# Shaping a nanobody against a GIY-YIG nuclease family protein

The starting design is a nanobody that sits against a GIY-YIG nuclease family protein from Endozoicomonas, using its framework and all three CDR loops. All structures and binding outcomes here are computed and would need confirming by experiment.

Target sequence: MNWFVYIILASNNSLYTGITTNVERRWKEHAGEKKGGARFFNGKKPAALMYVEAGHNRSTASRREAAIKKMTRTQKEALLKEKQNIASNYAEVLSVETRL

Starting nanobody: DVQLVESGGGLVQPGGSLRLSCAASGFTFSDYRTGWFRQAPGKEREFIGAITPSGRKTWYAYSEKGRFTISRDNSKNTLYLQMNSLRPEDTAVYYCAALGGVSINYDYQLYWGQGTLVTVSS

Structure prediction before any mutation:
């Protein structure tokens, strides 16, 4: 029911846009902790969750995703400053402990 | 003004160690996820690892597993990168970065330092 639009900074400094019903699960999939991560992350790693936008159903999330994918890097970075960005809710929970 | 200033780079022999520091000012450091990137000559900037605002959790690129350790001291507004068992392929300019945080408004921007050069050579 609740869909989110998100932007992840990848290990090669690129920005990846996607949609999901569960941001935590989707992060783990992209990080390789669960199967089903996007092919974009083959050979790359998610570095940071930079943007999360709530208030969508599947249809509106898909439309918003398509619109964001057409944006320039500068435009996507401008989104990060917007008040609807709730990525801060995930700042402590989306780390993967991989230290030895 | 937001500033991130790296230090501790230099020339080191293969097998050696270095500790890089990143001094932060102009923003609430303890609210930000922070991390390290590097850029070798002729290559794209690549992610090394990141650490949560609290310092409780870290995340590393696969290639850096076990040799590098990220830490932070929020009382000193400083991010650290401990690099051990250095190899010639670790030669790069190392950048610290602020990767968004828990504060509203400007805190979601990406901020970069100017970088510090690490050269690993005999």
């Amino acid at each position: 029911m609740n869909w989110f639009v998100y932007i992840i900074l990848a290990s090669n400094n690129s920005l990846y846009t996607g949609i999901t019903t569960n941001v935590e699960r989707r992060w783990k999939e992209h990080a390789g902790e669960k199967k089903g991560g996007a092919r974009f992350f083959n050979g790359k790693k998610p570095a940071a969750l930079m943007y999360v936008e709530a208030g969508h159903n599947r249809s509106t999330a898909s439309r918003r995703e398509a619109a964001i994918k057409k944006m320039t890097r500068t435009q996507k970075e401008a989104l990060l400053k917007e008040k609807q960005n709730i990525a801060s809710n995930y700042a402590e929970v989306l780390s993967v402990e991989t230290r030895l | 003004d937001v500033q991130l200033v790296e230090s501790g780079g230099g020339l080191v022999q293969p097998g050696g160690s270095l500790r890089l520091s990143c001094a932060a000012s102009g923003f609430t450091f303890s609210d930000y996820r922070t991390g390290w990137f590097r850029q070798a000559p002729g290559k794209e900037r690549e992610f090394i690892g990141a650490i949560t605002p609290s310092g409780r959790k870290t995340w590393y690129a696969y290639s850096e597993k076990g040799r590098f350790t990220i830490s932070r001291d929020n009382s000193k507004n400083t991010l650290y990168l401990q690099m051990n068992s250095l190899r010639p392929e670790d030669t790069a300019v190392y950048y610290c970065a602020a990767l968004g945080g828990v504060s509203i408004n400007y805190d979601y921007q990406l901020y970069w330092g100017q970088g510090t050069l690490v050269t690993v050579s005999s």

Numbering is sequential along each chain, without an antibody scheme. The binder's framework F37 and F47 cover target L9, S11 and A47, while CDR1's R33 hydrogen-bonds to the backbone of target L49. CDR2 lies along the target stretch from A91 to T98, and CDR3 meets target A48, M50, L80 and K81.

Each trial mutates the template, the best design so far. Mutations always name binder residues and come in groups, so their individual effects can only be inferred.

## Trial 1: R33S, L99P, N105D

The R33S, L99P and N105D variant's predicted affinity sinks below the template's. It cannot be placed reliably, but serine probably lacks R33's reach to target L49, and proline may distort CDR3 where L99 meets target A48. The starting design remains the template.

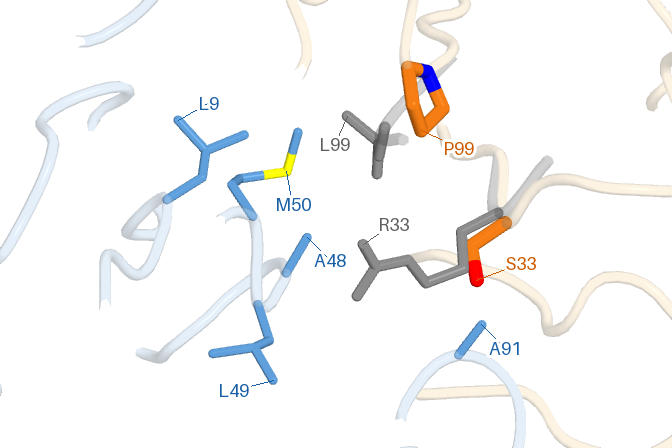
R33S and L99P overlaid on the template's pose near target A48 and L49, with old side chains gray, new ones orange and target residues blue. Here and below, any dashes link polar atoms that lie close in one sampled model; the text goes by what most predictions agree on, which may be fewer bonds.

## Trial 2: V102S, I104V, Y108Q

What V102S, I104V and Y108Q do, basically, is boost predicted binding greatly. In CDR3, Q108 keeps tyrosine's contacts with target L80 and N85 but releases A87 and S88. S102 only grazes target S88, position 104 stays off the interface, and R33 gains contact with target A91. A slimmer, more polar loop may fit better, though the contacts hardly explain so large a gain. This becomes the template.

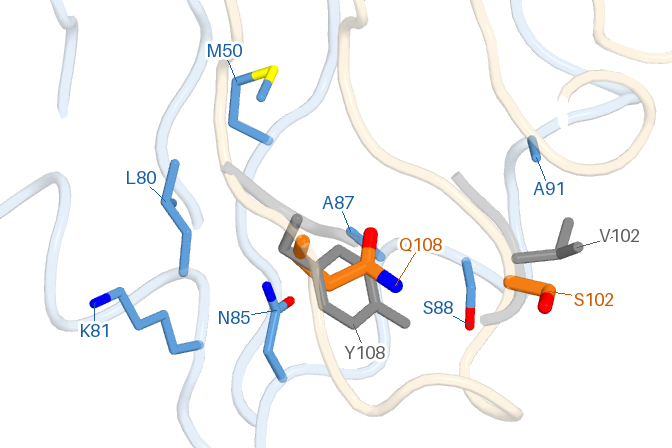
Y108Q and V102S beside target L80, N85 and S88.

## Trial 3: R33G, S102D, S103F

With R33G, S102D and S103F, interaction with the target is expected to be strongly disfavoured. No dependable pose emerges. Glycine removes the side chain that reaches target L49 and A91, while a charge and a bulky ring may fit poorly beside target S88.

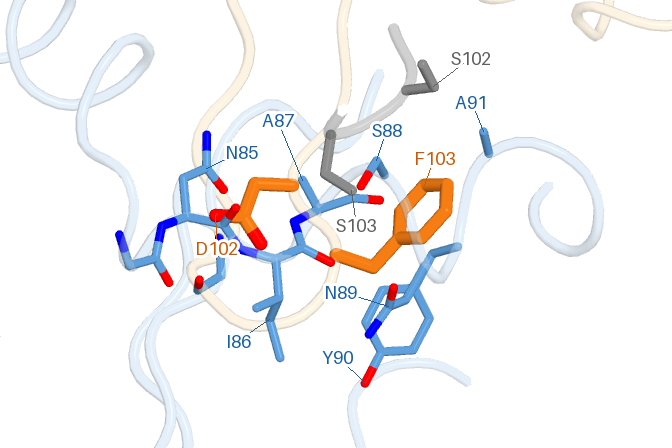
S103F and S102D overlaid on the template's pose near target A87, S88 and A91.

## Trial 4: T52I, S102Y, Q109W

Judged against the template, the T52I, S102Y and Q109W variant's modelled hold is much looser. The original residues lie against target E92, S88 and K81, respectively. Each replacement is larger, so crowding is plausible, but the new contacts are uncertain.

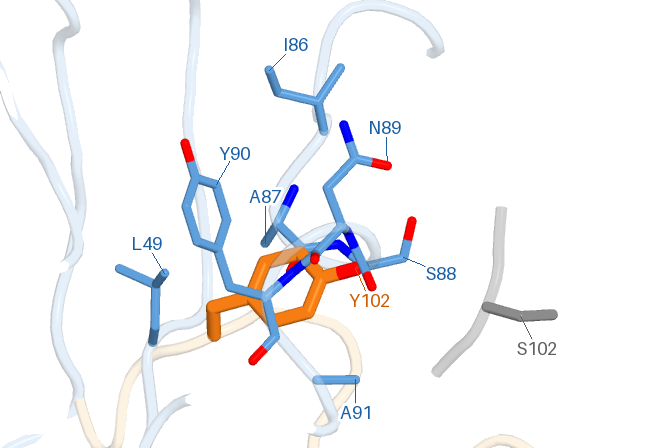
S102Y overlaid on the template's pose near target S88 and A91.

## Trial 5: T52V, S102E

As for T52V and S102E, the binder is predicted to end up binding worse. In CDR2, V52 still touches target E92 but lacks threonine's hydroxyl. E102 reaches target A91, bringing its negative charge close to that same E92. Repulsion is a likely cost.

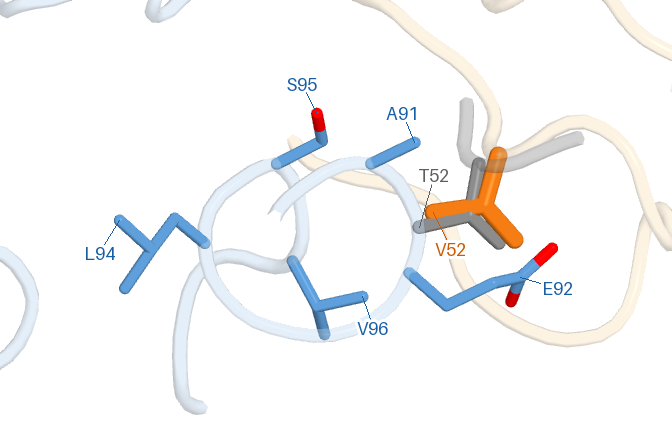
T52V beside target A91, E92 and S95.

## Trial 6: W59F, L99E, Q108T

W59F, L99E and Q108T seem to diminish computed affinity sharply, and the binder's placement is unresolved. Phenylalanine cannot donate W59's hydrogen bond to the backbone of target A47. Glutamate puts charge at a nonpolar contact with target A48, and threonine may fall short of target L80 and N85.

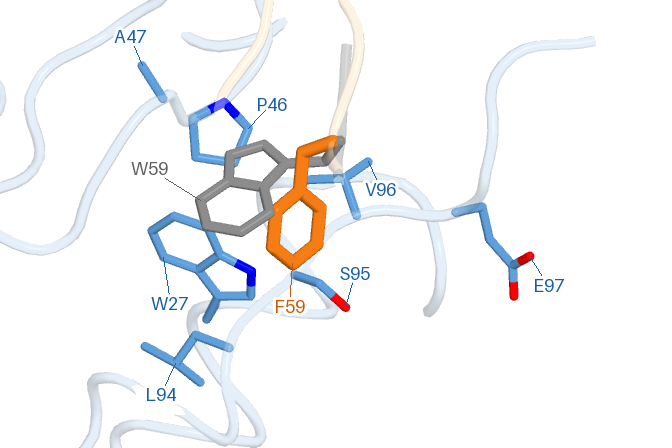
W59F overlaid on the template's pose near target A47, S95 and V96.

## Trial 7: R33L, T52R, S103N

The R33L, T52R and S103N variant's predicted affinity falls far below the template's. Leucine gives up R33's hydrogen bond to target L49. Arginine at 52 could in principle pair with target E92, yet may be too long for the space. Without a trustworthy pose, the cause stays open.

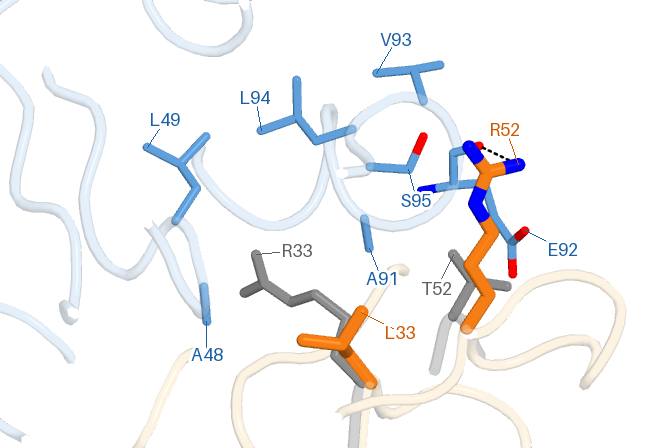
T52R and R33L with target L49, A91 and E92.

## Trial 8: S54T, L99W

The net effect of S54T and L99W is to reduce predicted binding. T54 keeps serine's hydrogen bonds to target E92, and W99 touches target M50 as well as A48. However, P53 loses target E92 and L110 loses target L9. The large ring may displace its neighbours, so added contacts need not mean a better fit.

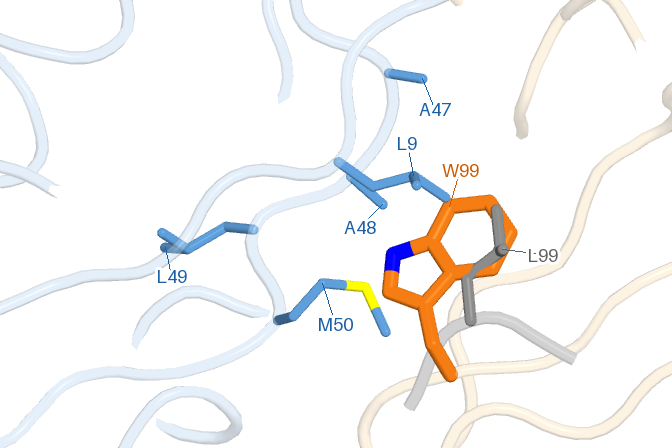
L99W beside target L9, A48 and M50.

## Trial 9: R33P, K57T, S103I

Under R33P, K57T and S103I, binding is predicted to be heavily disfavoured. The variant has no convincing placement. Proline removes R33's hydrogen bond and may strain CDR1, while threonine shortens the side chain that rests on target S95.

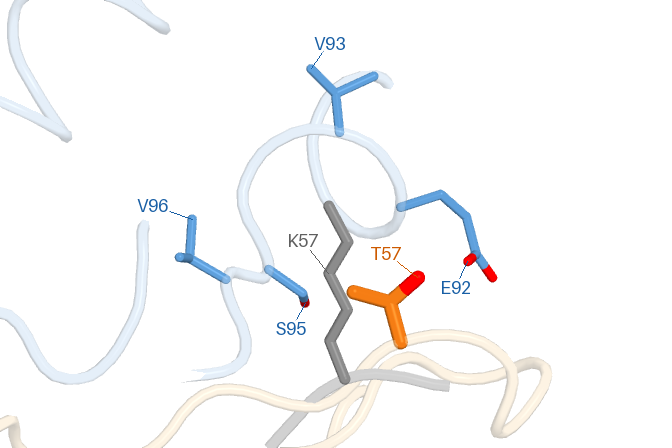
K57T with target S95 and V96.

## Trial 10: P53L, S54T, L99Y

Compared with the template, the P53L, S54T and L99Y variant's computed grip is far looser, and its contacts cannot be trusted. Losing proline may relax the CDR2 turn against target A91 and E92, and tyrosine may be too bulky beside target A48.

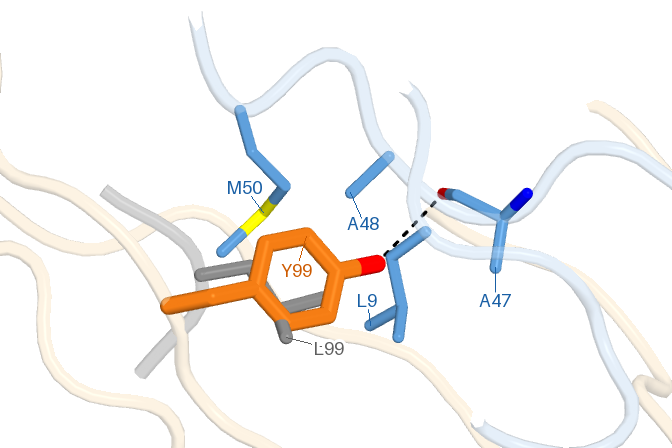
L99Y with target L9, A48 and M50.

## Trial 11: A50W, W59Y

With A50W and W59Y, the modelled nanobody ends up binding worse. W50 hydrogen-bonds to the backbone of target A47, which alanine only brushes, while position 59 switches its bond from target A47 to P46. Despite new contacts elsewhere, R33 loses target L49 and A91, and T52 loses target E92. Bulk at 50 may shift the whole binder.

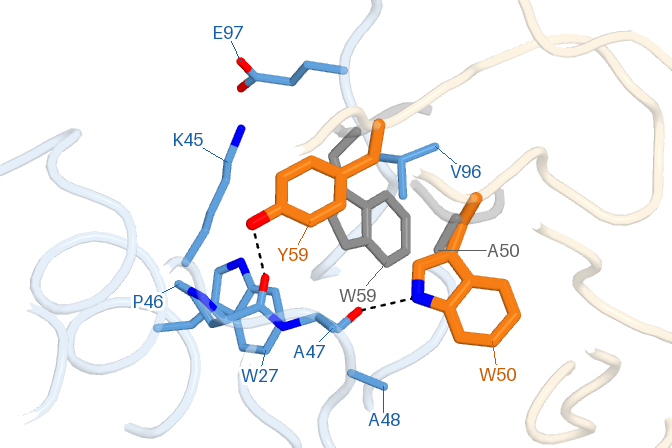
W59Y and A50W beside target W27, P46, A47 and V96.

## Trial 12: P53I, Y106D, Q108P

P53I, Y106D and Q108P appear to weaken predicted affinity severely. I53 loses proline's snug fit against target A91 and E92, D106 loses tyrosine's contact with target K83, and P108 leaves target L80 and N85, merely skimming K81. Loosening two loops together probably explains the drop.

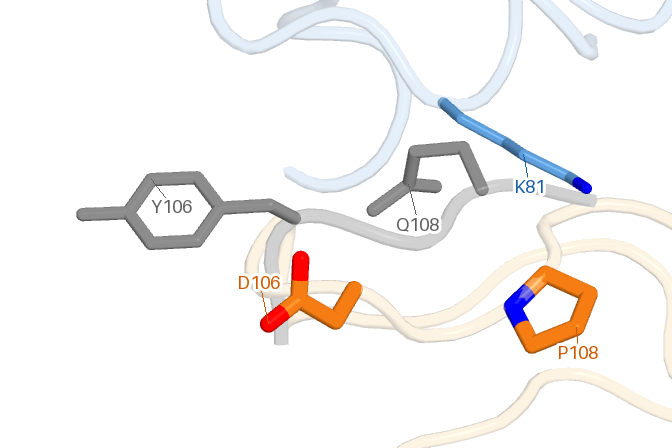
Q108P and Y106D near target K81, with the template overlaid on the new pose.

## Trial 13: S54D, Y106H

The S54D and Y106H variant's expected affinity sinks far below the template's. D54 replaces hydrogen bonds to target E92 with a like charge, and neighbouring T52 and P53 lose contacts, consistent with repulsion. H106 only brushes target K83, where tyrosine sits closely. The trial 2 design is still the template.

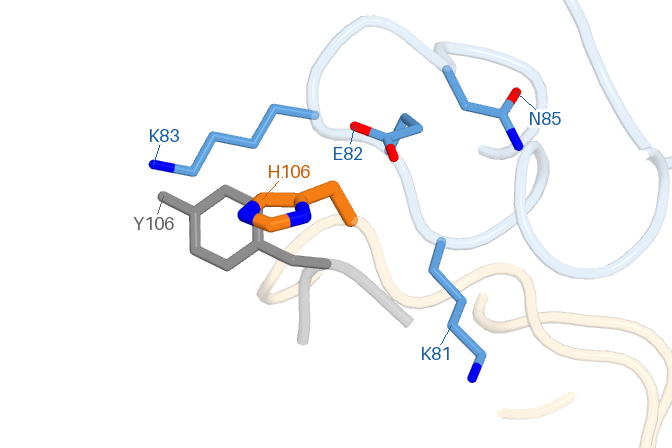
Y106H beside target K83 and N85.

## Trial 14: T34M, S54N, Q109G

What T34M, S54N and Q109G do is improve predicted binding. Removing the side chain at 109 may make room for Y111, which takes over contact with target K81. Position 34 has no steady target contact before or after, and N54 only grazes target E92 as T52 and P53 also lose contacts. The gain is therefore hard to explain from the interface. All three mutations enter the template.

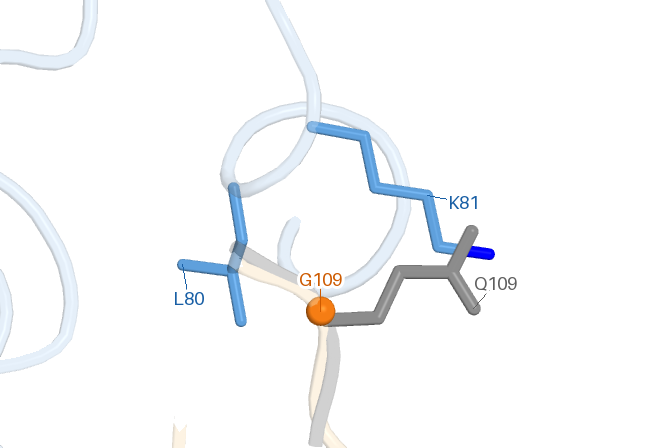
Q109G beside target L80 and K81.

## Trial 15: N54M, G100Y, L110F

With N54M, G100Y and L110F, the interaction is computed to be strongly disfavoured. No reliable pose is available, but G100 and L110 both lie by target M50, where two new rings could crowd each other. Methionine also removes a polar group near target E92.

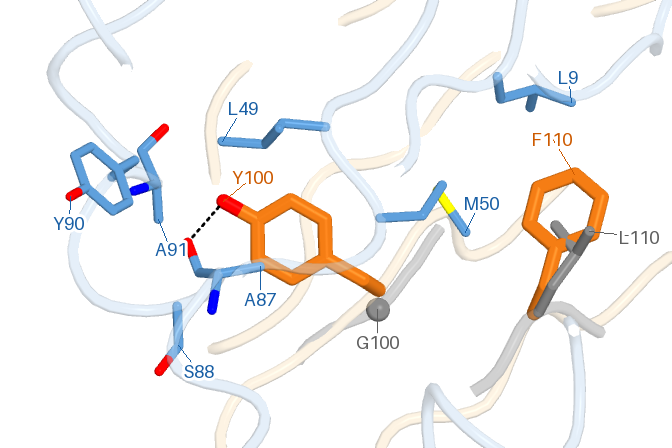
L110F and G100Y with target L9, L49 and M50.

## Trial 16: R33V, W59Y

Judged against the template, the R33V and W59Y variant's predicted hold is firmer. V33 keeps contact with target A91 without arginine's bond to target L49, so that bond is dispensable here. Y59 lets go of target S95 but retains V96 and the A47 backbone bond. T52 now hydrogen-bonds to target E92 and P53 regains target A91, suggesting that CDR2 settles closer. W59Y also appears in trial 11, so its context evidently matters. Both mutations are kept.

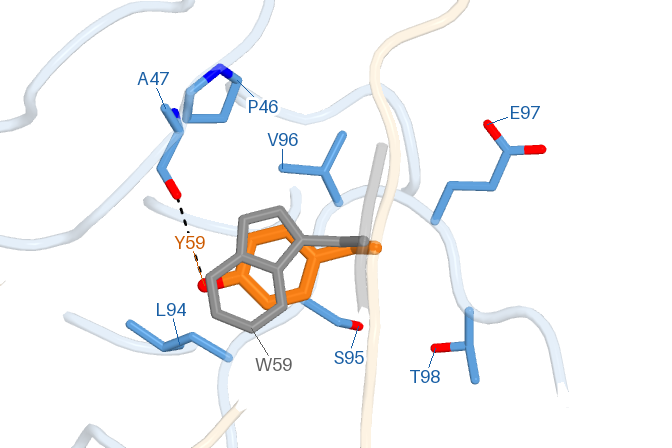
W59Y beside target A47, S95 and V96.

## The final design

The best design comes from trial 16 and is predicted to bind far better than the start. It carries R33V, T34M, S54N, W59Y, V102S, I104V, Y108Q and Q109G.

Final sequence: DVQLVESGGGLVQPGGSLRLSCAASGFTFSDYVMGWFRQAPGKEREFIGAITPNGRKTYYAYSEKGRFTISRDNSKNTLYLQMNSLRPEDTAVYYCAALGGSSVNYDQGLYWGQGTLVTVSS

In its confidently modelled interface, N54 hydrogen-bonds to target E92, and Q108 to the backbone of target L80, K81 and E82.

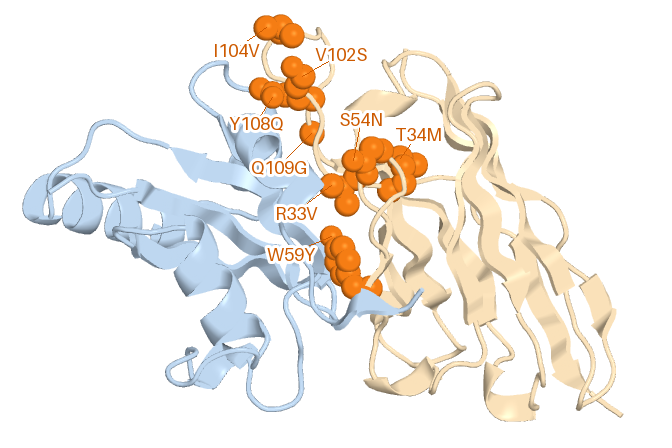
The final complex, with the target pale blue, the binder pale orange and side chains that differ from the start as orange spheres.

## What this target wants

The predictions favour a hydrophobic centre, with binder F37, F47, L99 and L110 covering target L9, A47, A48 and M50. Leucine appears to suit 99, since every variant replacing it fares worse, though always alongside other mutations.

Around target A91 and E92, they favour compact V33 and P53, plus neutral hydrogen-bonding side chains at 52 and 54. Position 59 suits an aromatic hydrogen-bond donor facing the backbone of target A47. Near target L80 and K81, the favoured combination is glutamine at 108, glycine at 109 and tyrosine at 111.

The predictions argue against acidic residues at binder 54 or 102, near target E92, against large rings at binder 50, 99, 100, 102 or 103, and against new prolines in the contacting loops.